Client: How does a binder grip a site made mostly of loops, where greasy rings lie among charged side chains and exposed backbone? My target is a bacterial MaoC family dehydratase.

Target sequence: MATRRLPGVGERARSRRSFTAGDVAAFAEVTGDRNPVHLDEEFAAHSGFGARIVHGMLTASLLSCLLGTELPGEGSIYLNQSLAFRAPIFLDEEVEASVEVTAVDVRRRRVTLATRVTKPDGTVAVSGEALILIE

Starting minibinder, 91 residues: MKYKFVVTIQTEDGLKKYVYEVESDEDPEELVVRLARESLEKYREELEDEDSMLMANLFDENGKPVAFAYIAMNNPNSVQLVYPKGVRVVR

A model of the two together, with the target as the first chain:
Amino acid sequence: MATRRLPGVGERARSRRSFTAGDVAAFAEVTGDRNPVHLDEEFAAHSGFGARIVHGMLTASLLSCLLGTELPGEGSIYLNQSLAFRAPIFLDEEVEASVEVTAVDVRRRRVTLATRVTKPDGTVAVSGEALILIE
Amino acid sequence: MKYKFVVTIQTEDGLKKYVYEVESDEDPEELVVRLARESLEKYREELEDEDSMLMANLFDENGKPVAFAYIAMNNPNSVQLVYPKGVRVVR
């Protein structure tokens, strides 16, 4: 039954997190993405990034966590997500994931959200948009 | 101390790399921040896009990495000094 409350335009959720070397290793194990820029300190030091960086998709997964557990929350069905990766995120660096409702289609029960991952200084690391179906 | 300084500019059109030899008695962390800011000014025309990024690496005479900083053009007033386990912002 599709009786769940639709969120309103302007509703927001956010969370903060950092990723350890262990988190990155686990992501590499699960996905197979063993690019040495994420795992090998010496390789990363000579890569131009100067240090190991978190997988862009692991960082973006924080948006999935917010959408699925907070806003719109449980029962949300992920239809679309756009992502632009704008700055690297390094191991143990704190970031903030945030989502904001920008449009609601009441008849089709679809919610559009602006999604971002930012650093404490305001640097945008990931930006994009999600489309969610709420049953 | 004698260092190899490498500045890499990443834009939507690709990468450009500039290599310099630098001699300085400054602390390497202070040096790489200063050189990153100087490079931002020197290459500003190549960094007009907010998707652009400047990466600054110092290596010692033996090629060992010593210090690293970067500037993302969506927040160019913040130089981010990178450590193995974290990042410190220097303004």
């Amino acid at each position: 039954m599709a009786t769940r409350r639709l969120p309103g335009v302007g509703e927001r959720a956010r969370s903060r997190r950092s990723f350890t070397a262990g988190d990155v290793a686990a992501f590499a194990e699960v996905t197979g993405d063993r690019n040495p820029v994420h795992l090998d300190e010496e390789f990363a030091a000579h890569s131009g990034f100067g240090a190991r960086i978190v997988h862009g998709m692991l960082t973006a997964s924080l948006l999935s966590c917010l959408l699925g557990t907070e806003l719109p929350g449980e029962g949300s069905i992920y239809l679309n997500q756009s992502l632009a990766f704008r700055a690297p995120i390094f191991l143990d660096e704190e970031v903030e994931a945030s989502v904001e409702v920008t449009a609601v289609d009441v008849r089709r029960r679809r919610v559009t959200l602006a999604t971002r991952v930012t650093k404490p200084d305001g640097t945008v690391a990931v930006s994009g948009e999600a489309l969610i179906l709420i049953e | 101390m004698k260092y190899k300084f490498v500045v890499t500019i990443q834009t939507e059109d690709g990468l450009k790399k500039y290599v310099y030899e630098v001699e300085s008695d400054e602390d390497p962390e202070e040096l790489v921040v200063r050189l990153a800011r100087e490079s931002l000014e020197k290459y500003r025309e190549e960094l007009e896009d907010e998707d652009s990024m400047l990466m600054a690496n110092l290596f010692d005479e033996n090629g060992k990495p010593v210090a690293f900083a970067y500037i993302a053009m969506n927040n160019p007033n913040s130089v981010q000094l990178v450590y193995p386990k974290g990042v410190r912002v220097v303004r």

Consultant: It has to cover the nonpolar patches while giving nearby polar groups partners to replace water. The starting design lays its strands across the target's Phe49, Pro88 and Phe90, and its loops reach the target's Arg86, Asp121 and Val124. Every structure and outcome here comes from computational prediction, with nothing measured in a lab. Residues belong to the binder unless I assign them to the target.

Client: The first round changes Met55 to Phe, Phe68 to Ala and Tyr70 to Met. What happens?

Consultant: Together they are predicted to improve binding, and this becomes the working design. On strand 3, Phe55 keeps methionine's contacts with target Gly48 and Phe49 and also reaches target Pro88. On strand 4, Ala68 gives up most of the old ring's packing, while Met70 stays against target Pro88 and Phe90 without tyrosine's hydrogen bond to target Lys119. Redistributing the bulk may seat the sheet better, though no single mutation can take the credit.

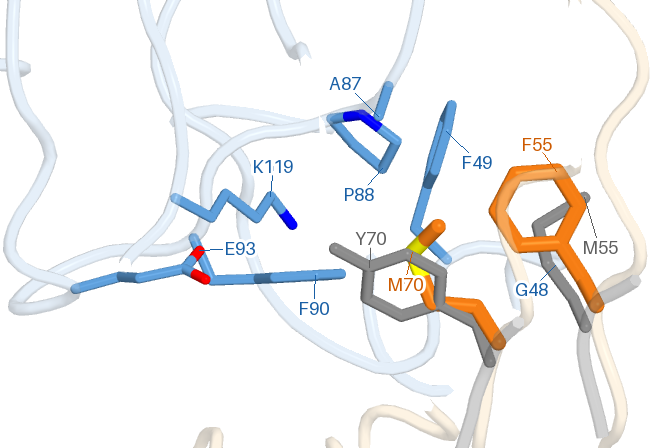
Tyr70 to Met and Met55 to Phe, with old side chains gray, new ones orange, and target residues including Phe49, Pro88 and Phe90 blue. Dashes in these pictures mark polar contacts in a single prediction; the discussion ignores those that don't recur across predictions.

Client: What about Asn74 to Gln, in a loop?

Consultant: This is predicted to improve binding and is carried forward. Both amides lie against target Val124 and hydrogen-bond to its backbone, so the local contacts don't explain the gain. Among shifts elsewhere, Glu50 gains a salt bridge to target Arg86. Perhaps the extra methylene lets the binder settle differently.

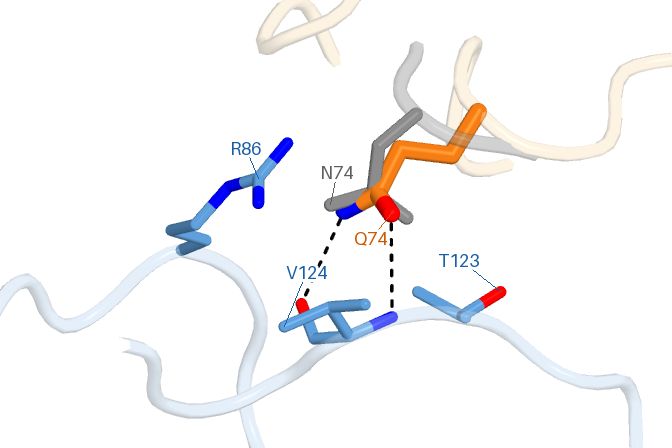
Asn74 to Gln, beside target Arg86, Thr123 and Val124.

Client: And Gln74 to Asp?

Consultant: Aspartate is predicted to impair binding severely, so Gln74 stays. The bond to the backbone of target Val124 survives, but the shorter side chain rests on target Thr123 instead. A plausible cost is drawing a negative charge partly out of water with no salt bridge to compensate.

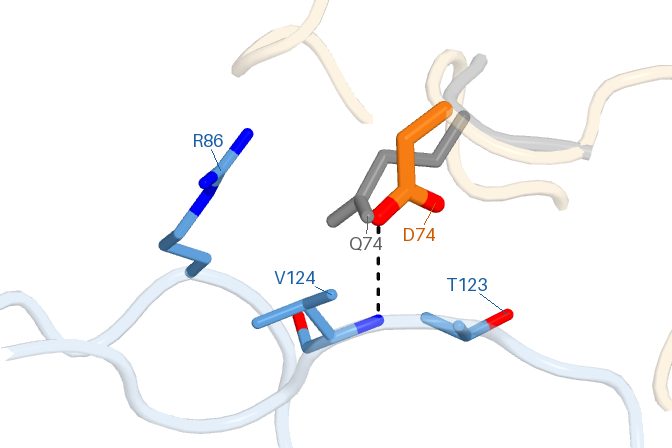
Gln74 to Asp, with target Arg86, Thr123 and Val124.

Client: How do Ala36 to Leu, Phe55 to Met and Tyr83 to Phe fare together?

Consultant: Predicted binding is essentially unchanged, and the working design stands. Position 36, in the first helix, has no lasting target contact either way, and both rings at 83 only graze target Glu41 and Gly50. Met55 loses target Pro88 but still covers target Gly48 and Phe49, suggesting that an aromatic ring is not essential there.

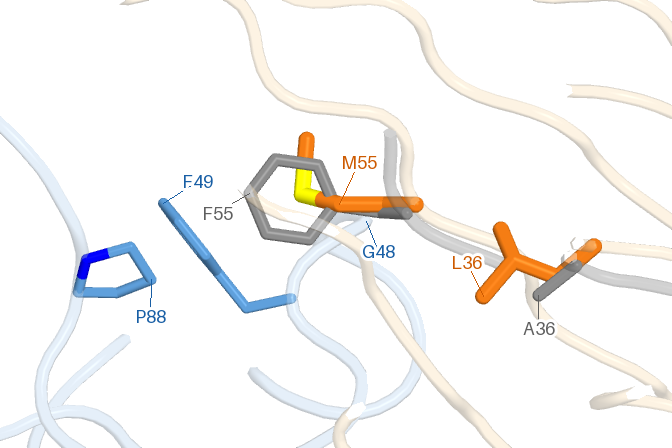
Phe55 to Met and Ala36 to Leu, with target Gly48, Phe49 and Pro88.

Client: Suppose strand 3 takes Met53 to Glu, Phe55 to Val and Asn57 to His.

Consultant: That set is predicted to impair binding greatly and is dropped. No reliable bound arrangement emerges, so the new contacts are unknown. Previously, Met53 and Phe55 flanked target Pro88, and Asn57 hydrogen-bonded to the backbone of target Gly48. Adding charge and shrinking the nonpolar cover probably suits that surface poorly.

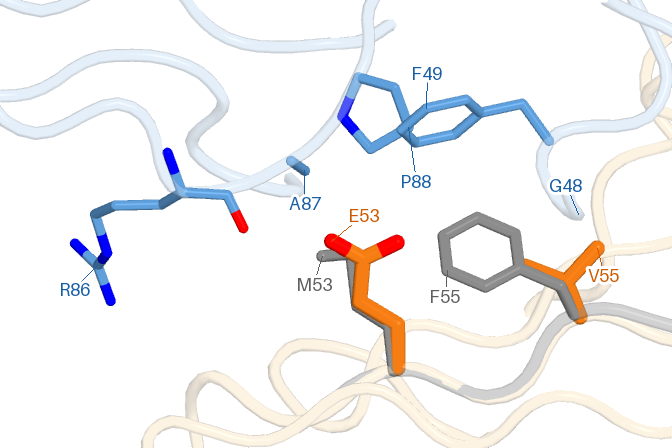
Met53 to Glu and Phe55 to Val, overlaid on the earlier design's pose near target Phe49, Ala87 and Pro88.

Client: What comes of Gln74 to Trp with Gln80 to Arg?

Consultant: The pair is predicted to impair binding sharply, so both glutamines remain. Gln74 held target Val124, and Gln80, on strand 5, hydrogen-bonded to target Lys119 and Asp121. The variant can't be placed with confidence. Tryptophan might crowd its site, or arginine might repel the target's lysine, but these are guesses.

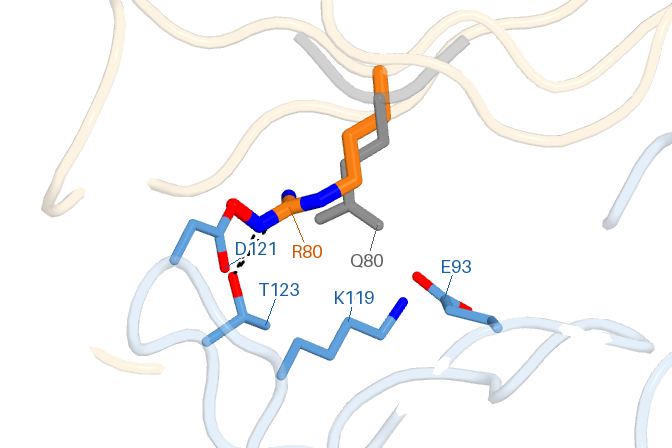
Gln80 to Arg, near target Glu93, Lys119 and Asp121.

Client: And Asn57 to Gln alone?

Consultant: It is predicted to impair binding and isn't kept. Asparagine bonds to the backbone of target Gly48, whereas glutamine bonds to that of target Ala45 and leans on target Gly48 and Gly50. Since the amide is the same, reach seems to matter: one more carbon sends it to a different partner.

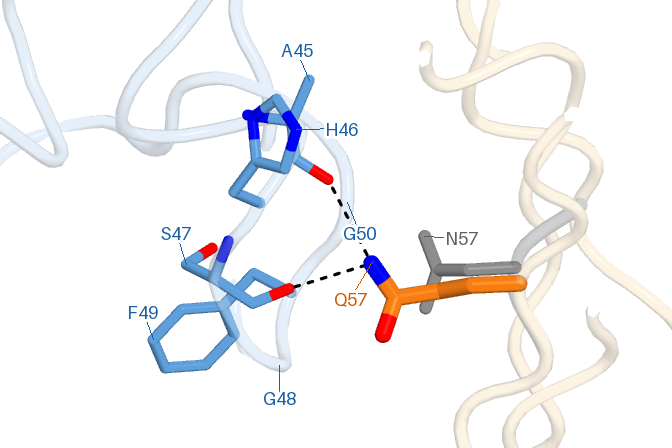
Asn57 to Gln, alongside the target stretch from Ala45 to Gly50.

Client: The next round pairs Asn57 to Lys with Met70 to Asp.

Consultant: These are predicted to impair binding heavily, and neither is adopted. There is no trustworthy pose to inspect. Met70 had covered target Pro88 and Phe90, nonpolar rings that offer a carboxylate little, and lysine replaces the short amide that bonded to target Gly48. Either could be responsible.

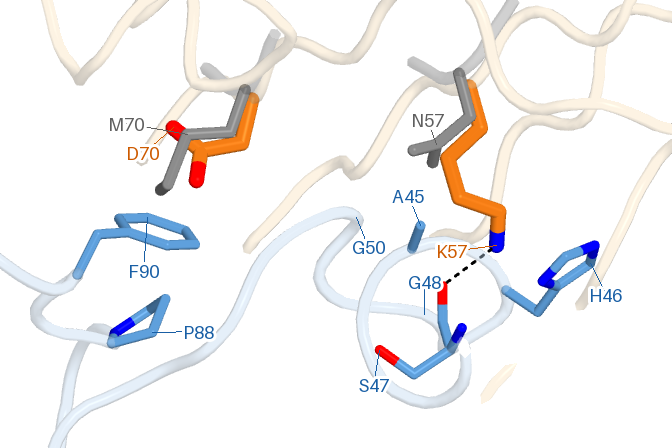
Asn57 to Lys and Met70 to Asp, with target Gly48, Pro88 and Phe90.

Client: What if Asn57 to Lys comes with Pro65 to Val?

Consultant: That is also predicted to impair binding greatly, leaving the working design as it was. Val65 sits against target Ala45 just as the loop's proline did. Lys57 trades the bond to target Gly48 for backbone bonds to target Ala45 and Ser47. The resemblance to glutamine suggests excess length at 57, although losing proline's rigidity may contribute.

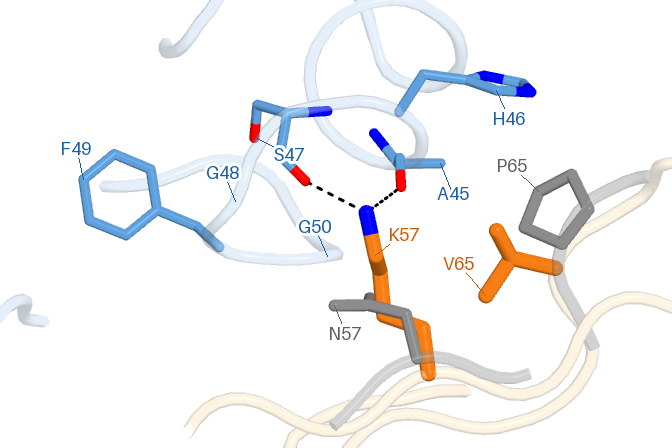
Asn57 to Lys and Pro65 to Val, near target Ala45, Ser47 and Gly48.

Client: How about Gln10 to Met and Lys85 to Asn?

Consultant: They are predicted to improve binding, and both join the working design. On strand 1, Gln10 only brushed target Phe49, while Met10 packs against it, as suits a flexible nonpolar chain. Loop residue 85 goes from no stable contact to skimming target Leu91 and Asp92. Beside it, Pro84 now meets target Glu41, and Gly86 forms a backbone-to-backbone hydrogen bond with target Leu91. The gain could come from either region.

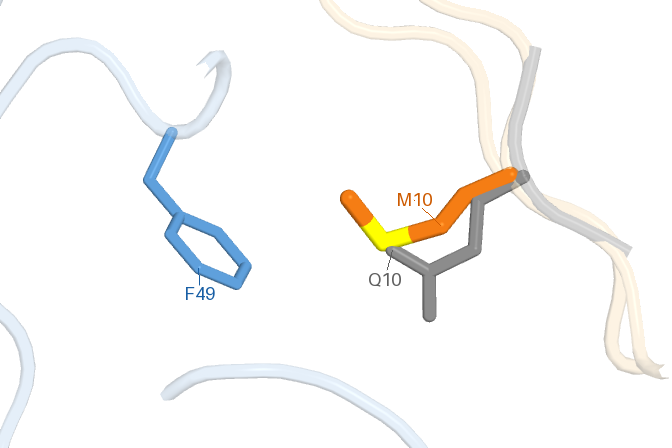
Gln10 to Met, next to target Phe49.

Client: What do Gln80 to Trp and Pro84 to Tyr do?

Consultant: The combination is predicted to impair binding and is set aside. Trp80 spreads over target Lys119, Pro120 and Asp121, keeping the hydrogen bond to the aspartate but losing the one to the lysine. Glutamine can both donate and accept, whereas tryptophan's NH only donates, which may matter here. Tyr84 retains the contact with target Glu41 but could carry its own cost.

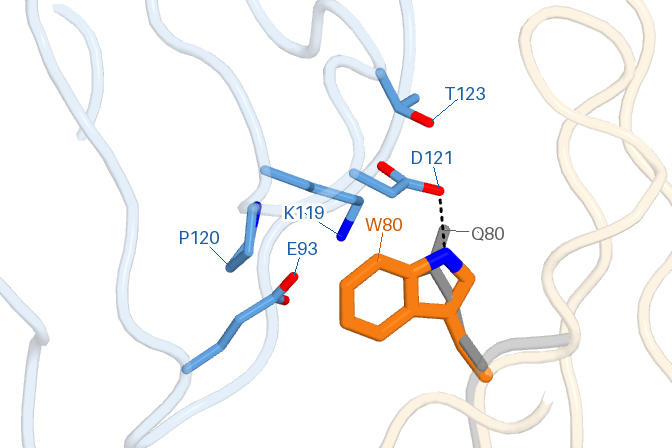
Gln80 to Trp, with target Lys119, Pro120 and Asp121.

Client: Then Phe55 to Ile, Ala68 to Asn and Pro84 to Tyr?

Consultant: This trio is predicted to impair binding severely and is discarded. Ile55 falls short of target Pro88, Asn68 adds a bond to the backbone of target Phe49, and Tyr84 leaves target Glu41. Despite some new contacts elsewhere, Asn57, Gly63 and Gly86 all lose their hydrogen bonds to the target, suggesting that the binder has shifted.

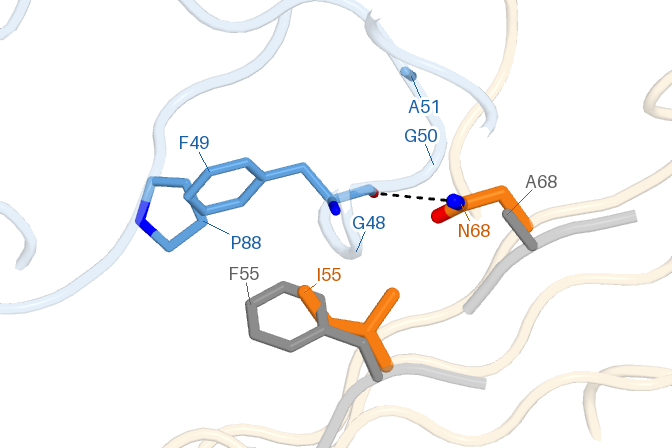
Phe55 to Ile and Ala68 to Asn, near target Phe49, Gly50 and Pro88.

Client: Consider Glu50 to Arg, Ala68 to Gly and Gln74 to Glu.

Consultant: They are predicted to impair binding, so none is retained. Reversing the charge at loop position 50 removes a salt bridge to target Arg86. Gly68 loses alanine's faint touch on target Gly50, while Glu74 preserves glutamine's contacts with target Val124. The missing bridge is a natural suspect, but this round doesn't isolate it.

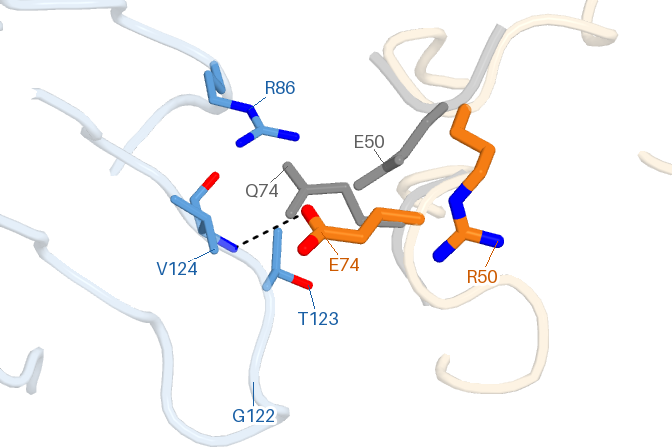
Gln74 to Glu and Glu50 to Arg, with target Arg86 and Val124.

Client: And Pro84 to Leu by itself?

Consultant: Leucine is predicted to impair binding, and proline stays. Both rest on target Glu41, so the contacts give no clear reason. Proline's restricted backbone may help hold this loop in shape, which would also fit both rounds containing Tyr84.

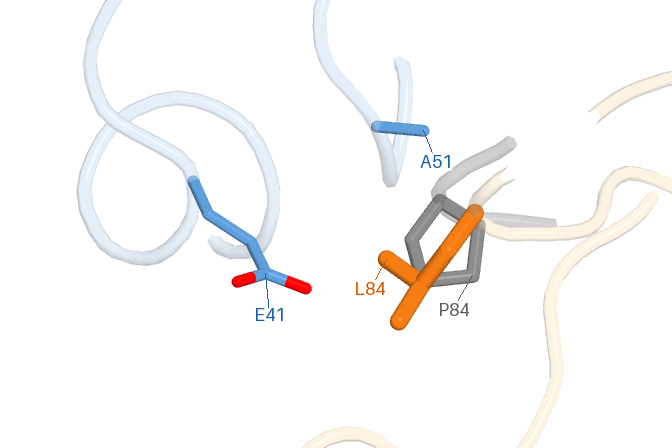
Pro84 to Leu, beside target Glu41 and Ala51.

Client: What follows from Phe55 to Ser with Gly86 to Tyr?

Consultant: The two are predicted to impair binding drastically and aren't carried forward. Ser55 hydrogen-bonds to the backbone of target Gly48 but abandons the packing on target Phe49 and Pro88. On strand 6, Tyr86 hardly reaches target Leu91, where glycine made a backbone bond. One new polar contact apparently can't repay those losses.

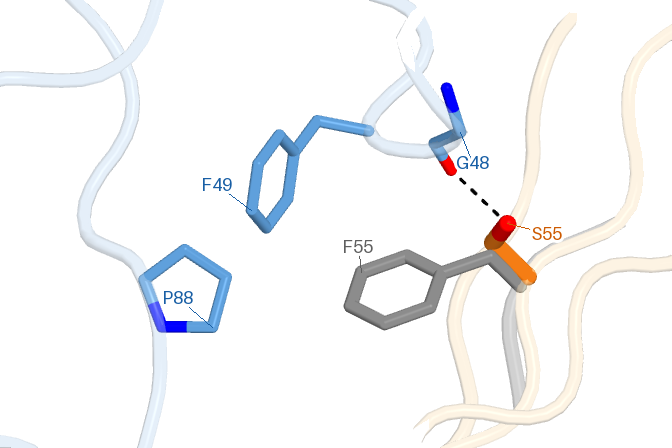
Phe55 to Ser, with target Gly48, Phe49 and Pro88.

Client: How does Met53 to Phe turn out?

Consultant: That mutation is predicted to impair binding, so Met53 remains. The ring keeps methionine's contacts with target Ala87 and Pro88 and adds target Arg86. Wider contact doesn't help here, possibly because a flexible chain fits this edge better than a rigid ring.

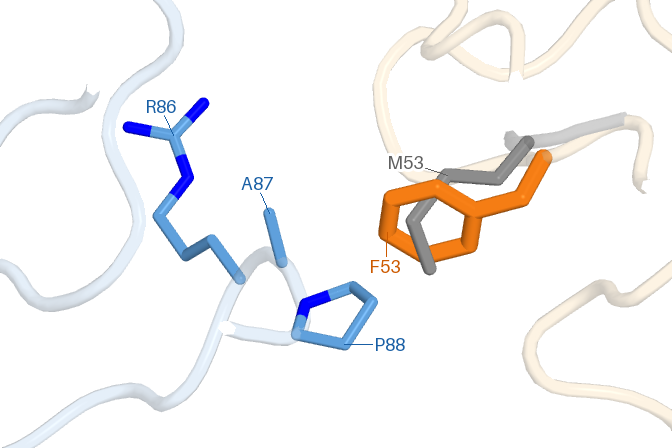
Met53 to Phe, near target Arg86, Ala87 and Pro88.

Client: What about Asp51 to Glu, Ala68 to Ile and Gln80 to Tyr?

Consultant: Collectively they are predicted to impair binding, and the working design is unchanged. Glu51 maintains the loop's salt bridge to target Arg86. Ile68 presses on target Gly50, which alanine only grazed, and Tyr80 keeps the hydrogen bond to target Asp121 but loses that to target Lys119. Gly63 also loses its bond to target His46. Added bulk at 68 or 80 may disturb the fit.

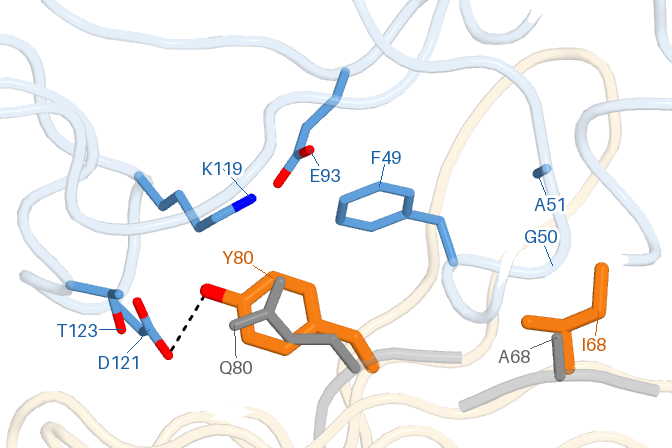
Gln80 to Tyr and Ala68 to Ile, with target Gly50, Lys119 and Asp121.

Client: Which design comes out best overall?

Consultant: The one carrying Gln10 to Met, Met55 to Phe, Phe68 to Ala, Tyr70 to Met, Asn74 to Gln and Lys85 to Asn. It is predicted to bind far better than the start, with a confidently modelled interface.

Final sequence: MKYKFVVTIMTEDGLKKYVYEVESDEDPEELVVRLARESLEKYREELEDEDSMLFANLFDENGKPVAAAMIAMQNPNSVQLVYPNGVRVVR

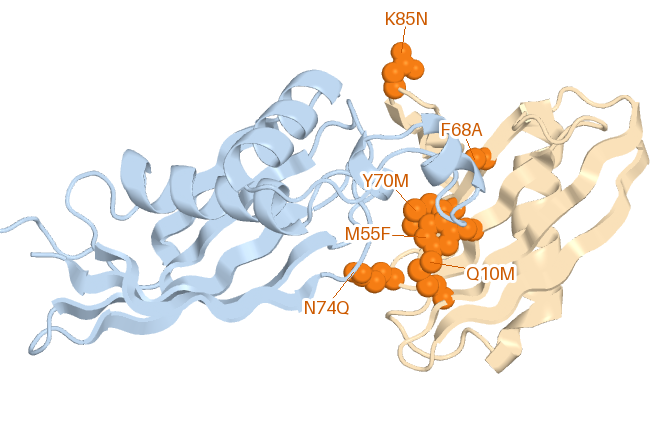
The whole final complex, with the target pale blue, the binder pale orange and side chains that differ from the start as orange spheres.

Client: So what does this target want from a binder?

Consultant: The predictions favor a nonpolar center: Met10 on target Phe49, Met53 on target Ala87 and Pro88, Phe55 spanning target Phe49 and Pro88, and Met70, Val82 and Val87 on target Phe90. Methionine also appears acceptable at 55.

Around that center, they favor polar groups of suitable reach: Asn57 for the backbone of target Gly48, Gln74 for target Val124, and Gln80 for target Lys119 and Asp121. Acidic residues at 50 and 51 pair with target Arg86, while Pro84 meets target Glu41 and Gly86 bonds to target Leu91.

Single mutations argue against a longer amide at 57, aspartate at 74, phenylalanine at 53 and leucine at 84. Less certainly, the combined rounds argue against charges on the nonpolar patch, small or beta-branched residues at 55, and extra bulk at 68, 74, 80 or 86.